# Fitting a nanobody to a charged and greasy helix

How can a binder cover hydrophobic side chains while satisfying the charges beside them? That was the problem posed by EsaB from Chromobacterium, whose largely helical site mixed leucines and alanine with lysine, arginine and glutamate.

The target sequence: MSKAFDPAQTLRWLSRRLASPQWSQGGLALEGALGERPARARRFDDGPTLALRLEAGEDDARRVCLSLAATEEALDDAAYLAGGRLWLLRRYPPCLTETELELLLKQQLALAQLLERKPEGQAAARPLPGSYA

The starting nanobody: QVQLQESGGGLVQAGGSLRLSCAASGSISSNDALGWYRQAPGKQRELVAVIVGTMILYADSVKGRFTISRDNAKNTVYLQMDSLRPEDTAVYYCNAILGSDITPPYWGQGTQVTVSS

Predicted structure:
């Protein structure tokens, strides 16, 4: 599939992949979960944004921001605090094929997993199922 | 429906090396997200390394010592682990997000790595 998506089409594509998708603001905002991870998307003409909640809170902000700044592969991604939790924000290009969307989203998910990793003795990402799923 | 099979774990002395392999039952492509996670006893599962497209990320604790790679012709992802330390002792899991289904990821069964002093 090589057709490029505009921002509205990108959010519709995302909504089909979210658990419990909820639209708001007249279709300009979309919330749900990618697997167990809360996600928020916004439509903008110059490119939609996607925010992924981290398993990290205010006490982790310095660590997460330093790790993000040290990660050359993270380009223009940003972290922000909302509701006691940190969120990883990425602005997507306004015109993307489905393949490009999949790649960028997978990259954002991998970065989120890296950033929420904590030193020993702090709360961290919840364990995922192994051999007993 | 894809299955992932890890291999290459074992017992090794500190300073030694191991190479983990994860074979996928289906084709993998450069756009698939492929990774290694580990879980030590009493700890939460943590990211070790991931490769997706041209992006490769490592946990700080393994940078310079571990190398992730893939061979798409063999449908296999590798983790080369050098300069192993006792704190690298864990069950290592292969993880993949394949195709257009972004979530949930596929997980392997895990392979034990034990590093003795």
């Amino acid at each position: 599939m090589s057709k490029a998506f505009d921002p509205a089409q990108t959010l519709r594509w995302l909504s089909r992949r979210l658990a419990s998708p909820q639209w708001s603001q007249g279709g300009l905002a979309l919330e749900g979960a990618l697997g167990e991870r809360p996600a928020r998307a916004r439509r903008f003409d110059d490119g939609p944004t996607l925010a992924l909640r981290l398993e990290a809170g205010e006490d982790d902000a310095r660590r997460v921001c330093l790790s993000l700044a040290a990660t050359e592969e993270a380009l223009d991604d940003a972290a922000y605090l909302a509701g006691g939790r940190l969120w990883l924000l990425r602005r997507y290009p306004p015109c993307l094929t489905e393949t490009e969307l999949e790649l960028l989203l997978k990259q954002q998910l991998a970065l989120a997993q890296l950033l929420e990793r904590k030193p020993e003795g702090q709360a961290a990402a919840r364990p995922l199922p192994g051999s007993y799923a | 429906q894809v299955q992932l099979q890890e291999s290459g774990g074992g017992l090794v002395q500190a300073g030694g090396s191991l190479r983990l392999s994860c074979a996928a039952s289906g084709s993998i492509s450069s756009n698939d997200a492929l990774g290694w996670y580990r879980q030590a006893p009493g700890k939460q599962r943590e990211l070790v390394a991931v490769i997706v497209g041209t992006m490769i990320l490592y946990a700080d604790s393994v940078k310079g010592r571990f190398t992730i790679s893939r061979d798409n012709a063999k449908n296999t992802v590798y983790l080369q682990m050098d300069s192993l330390r006792p704190e690298d002792t864990a069950v290592y899991y292969c993880n993949a997000i394949l195709g257009s289904d972004i979530t949930p990821p596929y997980w392997g069964q895990g392979t034990q790595v034990t590093v003795s002093s």

All structures and outcomes here came from computation, not from measurement. Numbering runs sequentially along each chain, without an antibody scheme.

At the start, the binder's CDR1 and CDR3 loops converged on target K106, CDR2 lay against target A110, L111 and L114, and the framework reached target Q113 and R117. Each mutant was compared with the working design, the best one so far.

## 1. V52→Q

With V52→Q installed, the nanobody was predicted to be a far inferior binder. This CDR2 valine had rested against target K106 and Q107, with a backbone hydrogen bond to the latter. The mutant had no reliable pose, perhaps because glutamine was too long for the space.

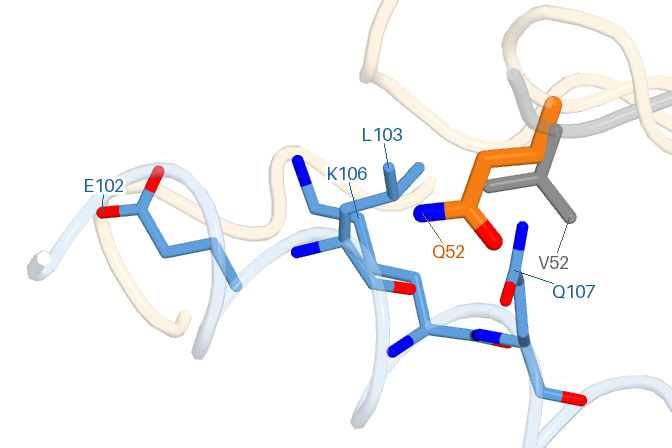
V52→Q overlaid on the earlier pose, with the old side chain gray, the new one orange, and target residues including K106 and Q107 blue. Each close-up shows one of several predicted models, with close polar atoms joined by dashes; the text follows the consensus of the predictions, so the two can differ.

## 2. S30→D

Once S30→D was introduced, the nanobody became a tighter binder in the model. The CDR1 serine had made no lasting contact, and aspartate only grazed target L103, so the contacts did not explain the gain. The change entered the working design.

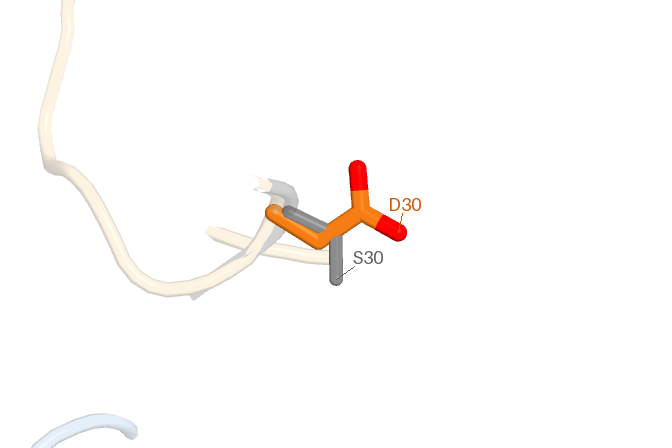
S30→D, with no target residue near enough to draw.

## 3. S100→W

When we introduced S100→W, we saw much looser predicted binding. The CDR3 serine had made a backbone hydrogen bond to target R17. With tryptophan, the binder could not be placed reliably, suggesting that the loop tolerated the large ring poorly.

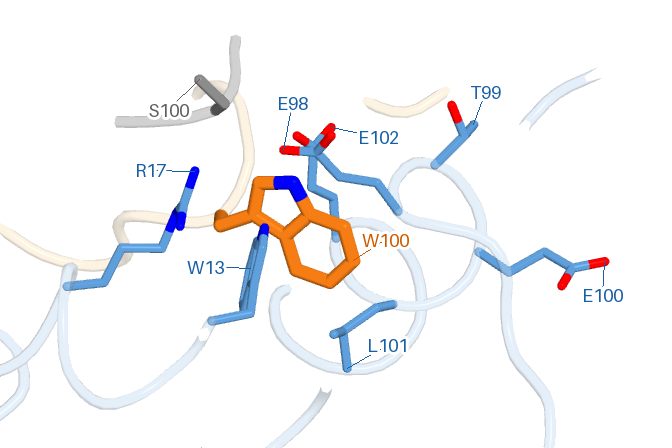
S100→W on the earlier pose, near target W13, R17 and E102.

## 4. N31→D

N31→D seemed to diminish predicted affinity sharply. In CDR1, asparagine had hydrogen-bonded to the backbone of target T99 and, through its own backbone, to target K106. No dependable pose remained, possibly because aspartate removed a hydrogen-bond donor and brought negative charge near target E102.

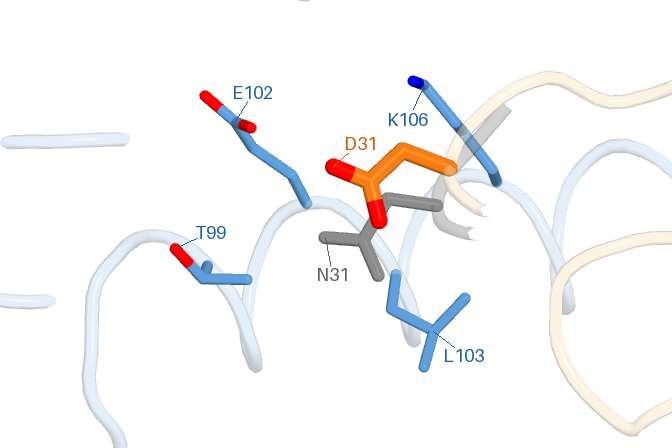
N31→D beside target T99, E102 and K106.

## 5. Y58→W

With Y58→W installed, the modelled binder proved far inferior. The CDR2 tyrosine had only brushed target L114, yet tryptophan left the pose uncertain. So slight a contact could not account for the loss.

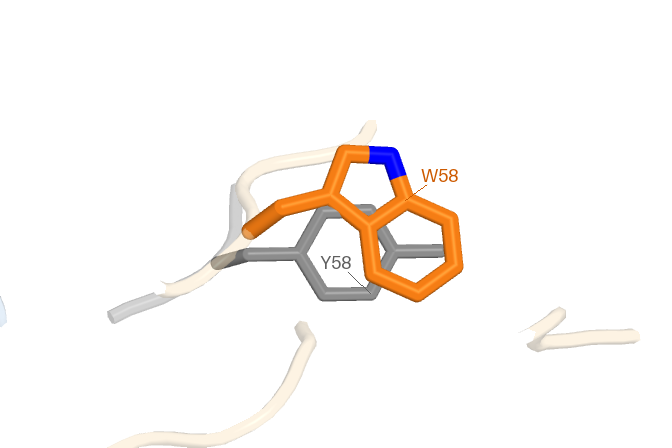
Y58→W, with no target residue within drawing range.

## 6. V52→L

Once V52→L was introduced, the nanobody was expected to bind far more weakly. Valine's fit against target K106 and Q107 gave way to no clear arrangement. Since greasy leucine fared like polar glutamine, size or shape probably mattered more than polarity.

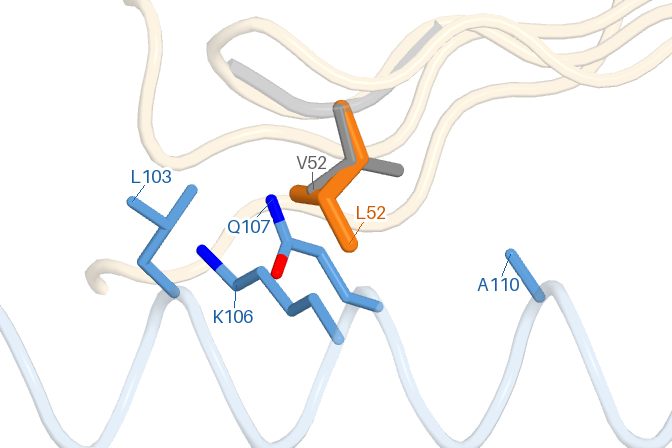
V52→L on the earlier pose, near target K106, Q107 and A110.

## 7. I56→R

When we introduced I56→R, we saw looser computed binding. Both side chains at this CDR2 position merely skimmed target E73, and arginine formed no salt bridge. Binder N31 gained a hydrogen bond to target E102, and binder V52 gained contact with target L103, leaving the decline unexplained.

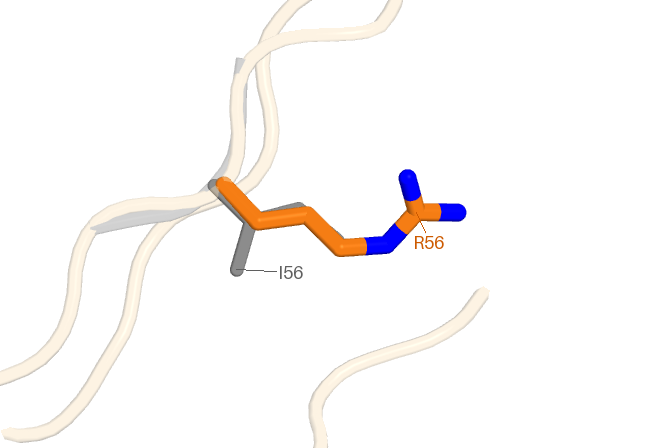
I56→R, with no target residue close enough to show.

## 8. S100→N

S100→N seemed to diminish modelled affinity greatly. The pose that had held serine's backbone against target R17 was no longer reliably found. Asparagine and tryptophan both exceed serine in size, so this turn of CDR3 may have needed a small residue.

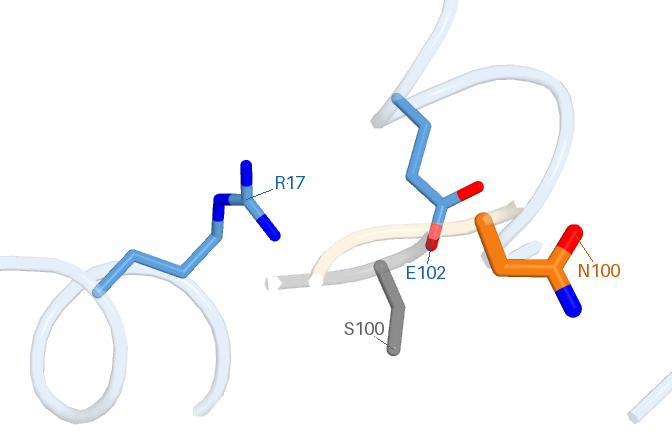
S100→N near target R17 and E102.

## 9. N31→L and G99→F

With N31→L and G99→F installed, the prediction was a far inferior binder. Both original residues had made backbone hydrogen bonds to target K106, and the asparagine had also bonded to target T99. No trustworthy pose emerged. Hydrophobic bulk may have disrupted this polar network, but neither change was tested alone.

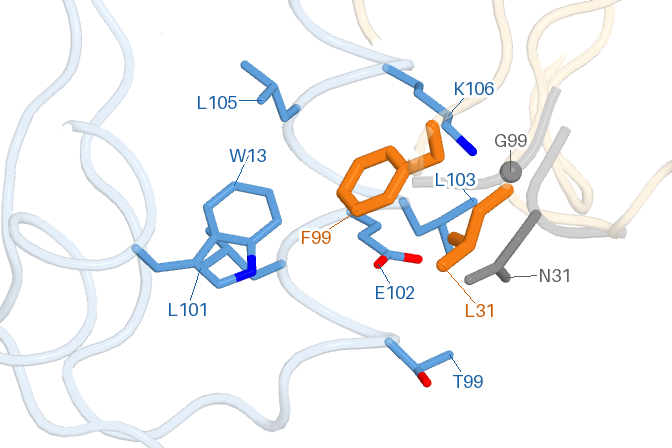
N31→L and G99→F on the earlier pose, near target T99, E102 and K106.

## 10. G99→E and I102→V

Once G99→E and I102→V were introduced, the nanobody became a much weaker binder by prediction. In CDR3, glycine had bonded to target K106 while isoleucine leaned on target L105 and K106. The mutant's placement was unresolved. Glutamate might have crowded the loop, or valine shortened its hydrophobic reach.

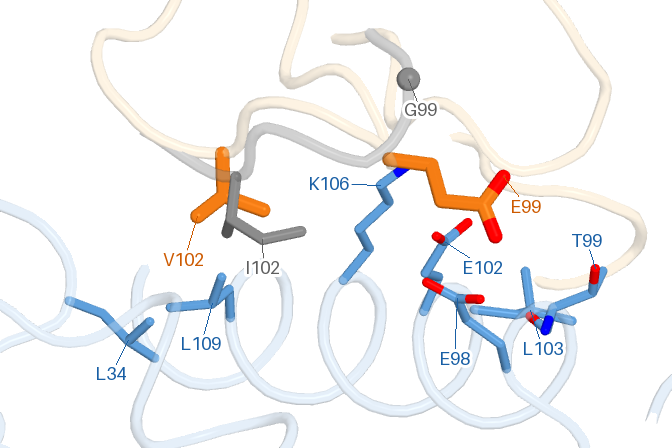
G99→E and I102→V on the earlier pose, near target L34, E102 and K106.

## 11. G99→T

When we introduced G99→T alone, we saw far looser modelled binding. No convincing pose replaced the one linking glycine's backbone to target K106. Glycine allows close approaches and backbone angles that branched threonine resists, and the bond may have depended on either.

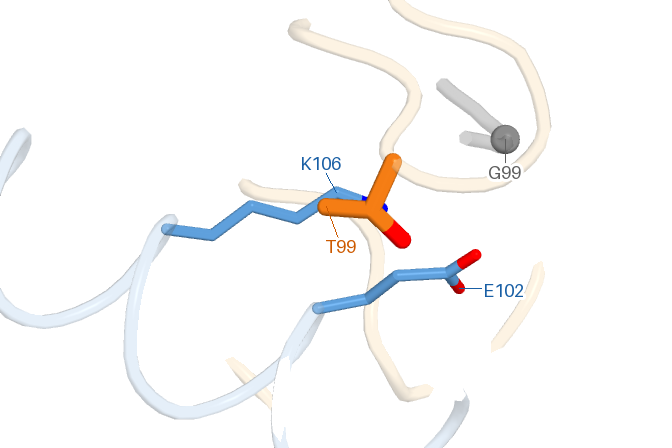
G99→T on the earlier pose, beside target E102 and K106.

## 12. A33→L

A33→L seemed to enhance predicted affinity. The CDR1 alanine had touched target K106, and leucine reached target A110 as well. Binder I102 gained contact with target L34, although binder V52 lost its hydrogen bond to target Q107 and binder I97 its contact with target K106. Fuller hydrophobic packing plausibly outweighed those losses. The change joined S30→D in the working design.

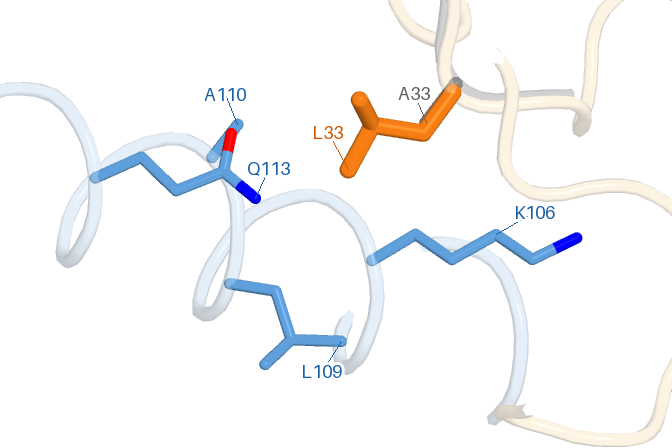
A33→L beside target K106, L109, A110 and Q113.

## 13. G53→F and I102→D

With G53→F and I102→D installed, the computed binder proved far inferior. The CDR2 glycine had grazed target L103, while isoleucine had nestled among target L34, L105, K106 and L109. The pose became uncertain. Burying a carboxylate among leucines is usually costly, but crowding by phenylalanine could also have been responsible.

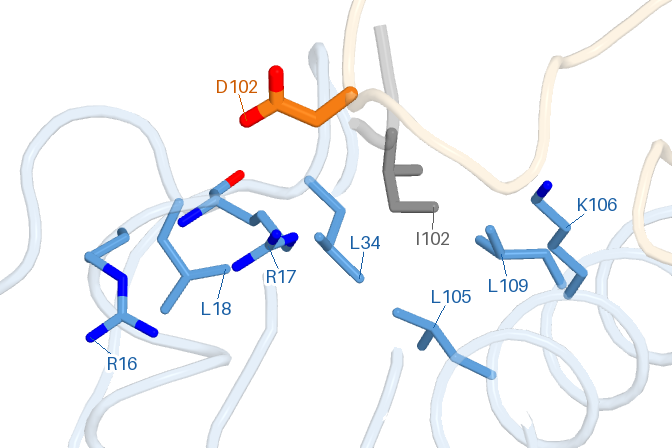
I102→D on the earlier pose, near target L34, L105, K106 and L109.

## 14. G99→P

Once G99→P was introduced, predicted binding became far weaker. Again, no reliable pose preserved the backbone bond to target K106. Proline restricts the backbone, and its result fitted the inference that this position needed glycine's flexibility or smallness.

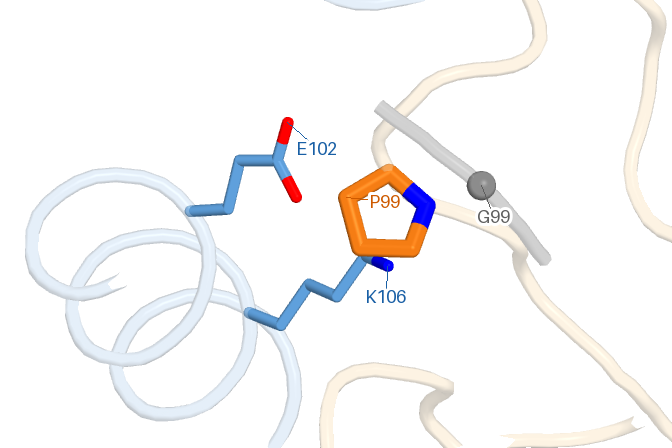
G99→P on the earlier pose, beside target E102 and K106.

## 15. T103→G and P104→K

When we introduced T103→G and P104→K, we saw tighter predicted binding. Neither original CDR3 residue had contacted the target consistently. The new glycine lightly touched target L34 and G35, lysine found no steady partner, and binder I102 lost its packing against target L34 and K106. These contacts did not explain the gain, though a more flexible loop might have helped. Both changes were carried forward, their contributions unseparated.

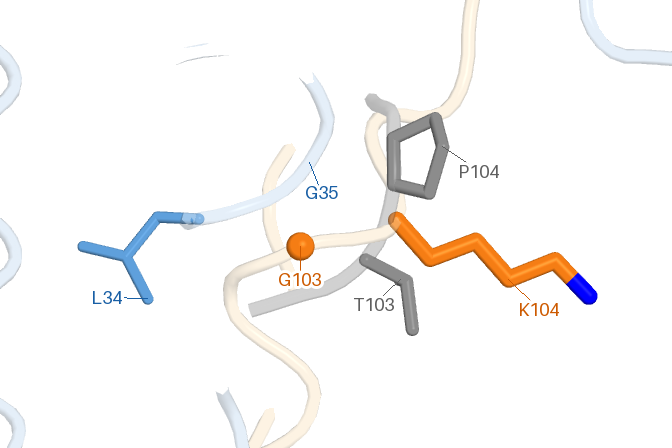
T103→G and P104→K near target L34 and G35.

## 16. L57→Y

L57→Y seemed to diminish computed affinity severely. The CDR2 leucine had packed against target E73, A110, L111 and L114. Tyrosine kept the hydrophobic partners and exchanged target E73 for T71. Such similar contacts hardly explained the drop, though a flat ring may have fitted less well.

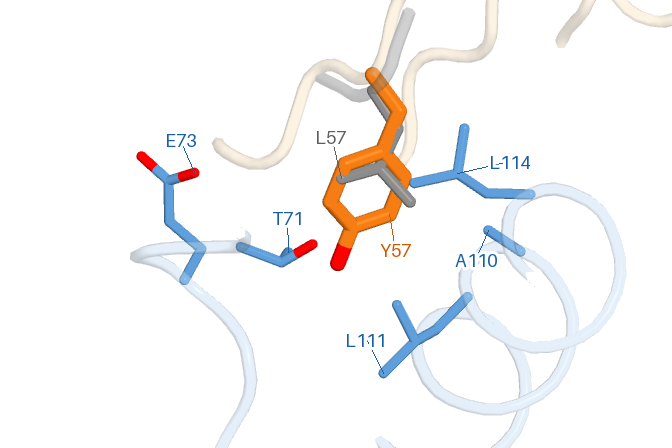
L57→Y among target T71, E73, A110, L111 and L114.

## 17. L57→V

With L57→V installed, the nanobody was predicted to be an inferior binder. Of leucine's partners, valine retained only target L114, apparently lacking the reach for the rest. New contacts from binder Q44 to target A123 and binder W107 to target Y132 did not compensate, and leucine stayed.

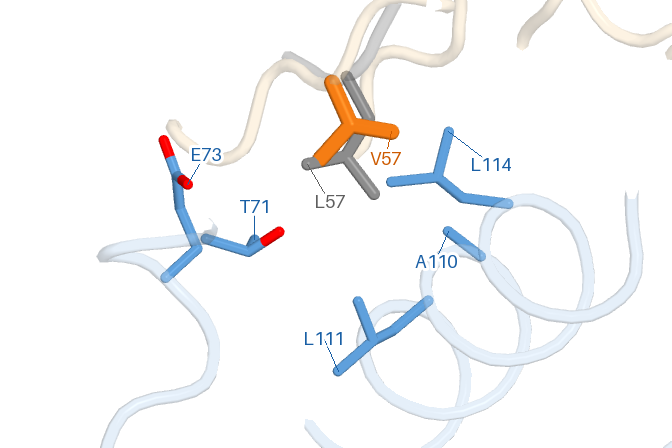
L57→V among target T71, E73, A110, L111 and L114.

## What the target wanted

The best design combined S30→D, A33→L, T103→G and P104→K. It had a confidently modelled interface and was predicted to bind far better than the start.

Its sequence: QVQLQESGGGLVQAGGSLRLSCAASGSISDNDLLGWYRQAPGKQRELVAVIVGTMILYADSVKGRFTISRDNAKNTVYLQMDSLRPEDTAVYYCNAILGSDIGKPYWGQGTQVTVSS

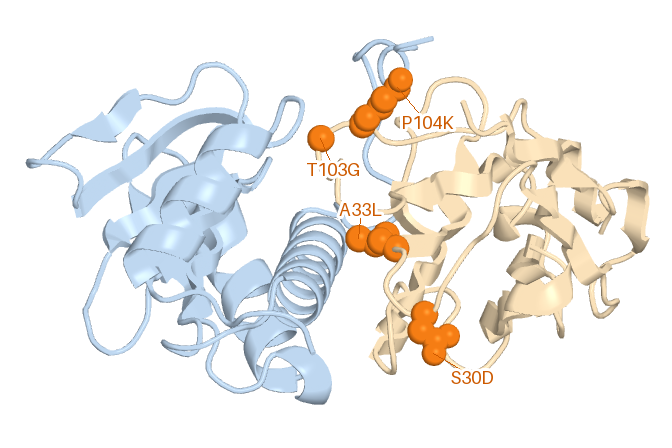
The final complex, with the target pale blue, the binder pale orange and side chains differing from the start as orange spheres.

The predictions favored a binder that surrounded target K106 with polar partners: a salt bridge from D32 and backbone hydrogen bonds from N31 and G99. Around these they favored well-sized aliphatic groups, with binder L33 on target L109 and A110, compact binder V52 on target K106 and Q107, and binder L57 across target A110, L111 and L114. Binder I102, never changed alone, covered target W13 and L105. Framework Y37 and E46 bonded to target Q113 and R117 respectively, but went untested.

At the binder's periphery, the predictions favored D30 and the G103–K104 pair. They argued against replacing binder G99, enlarging V52 or S100, resizing L57, or installing aspartate at 31, arginine at 56 or tryptophan at 58.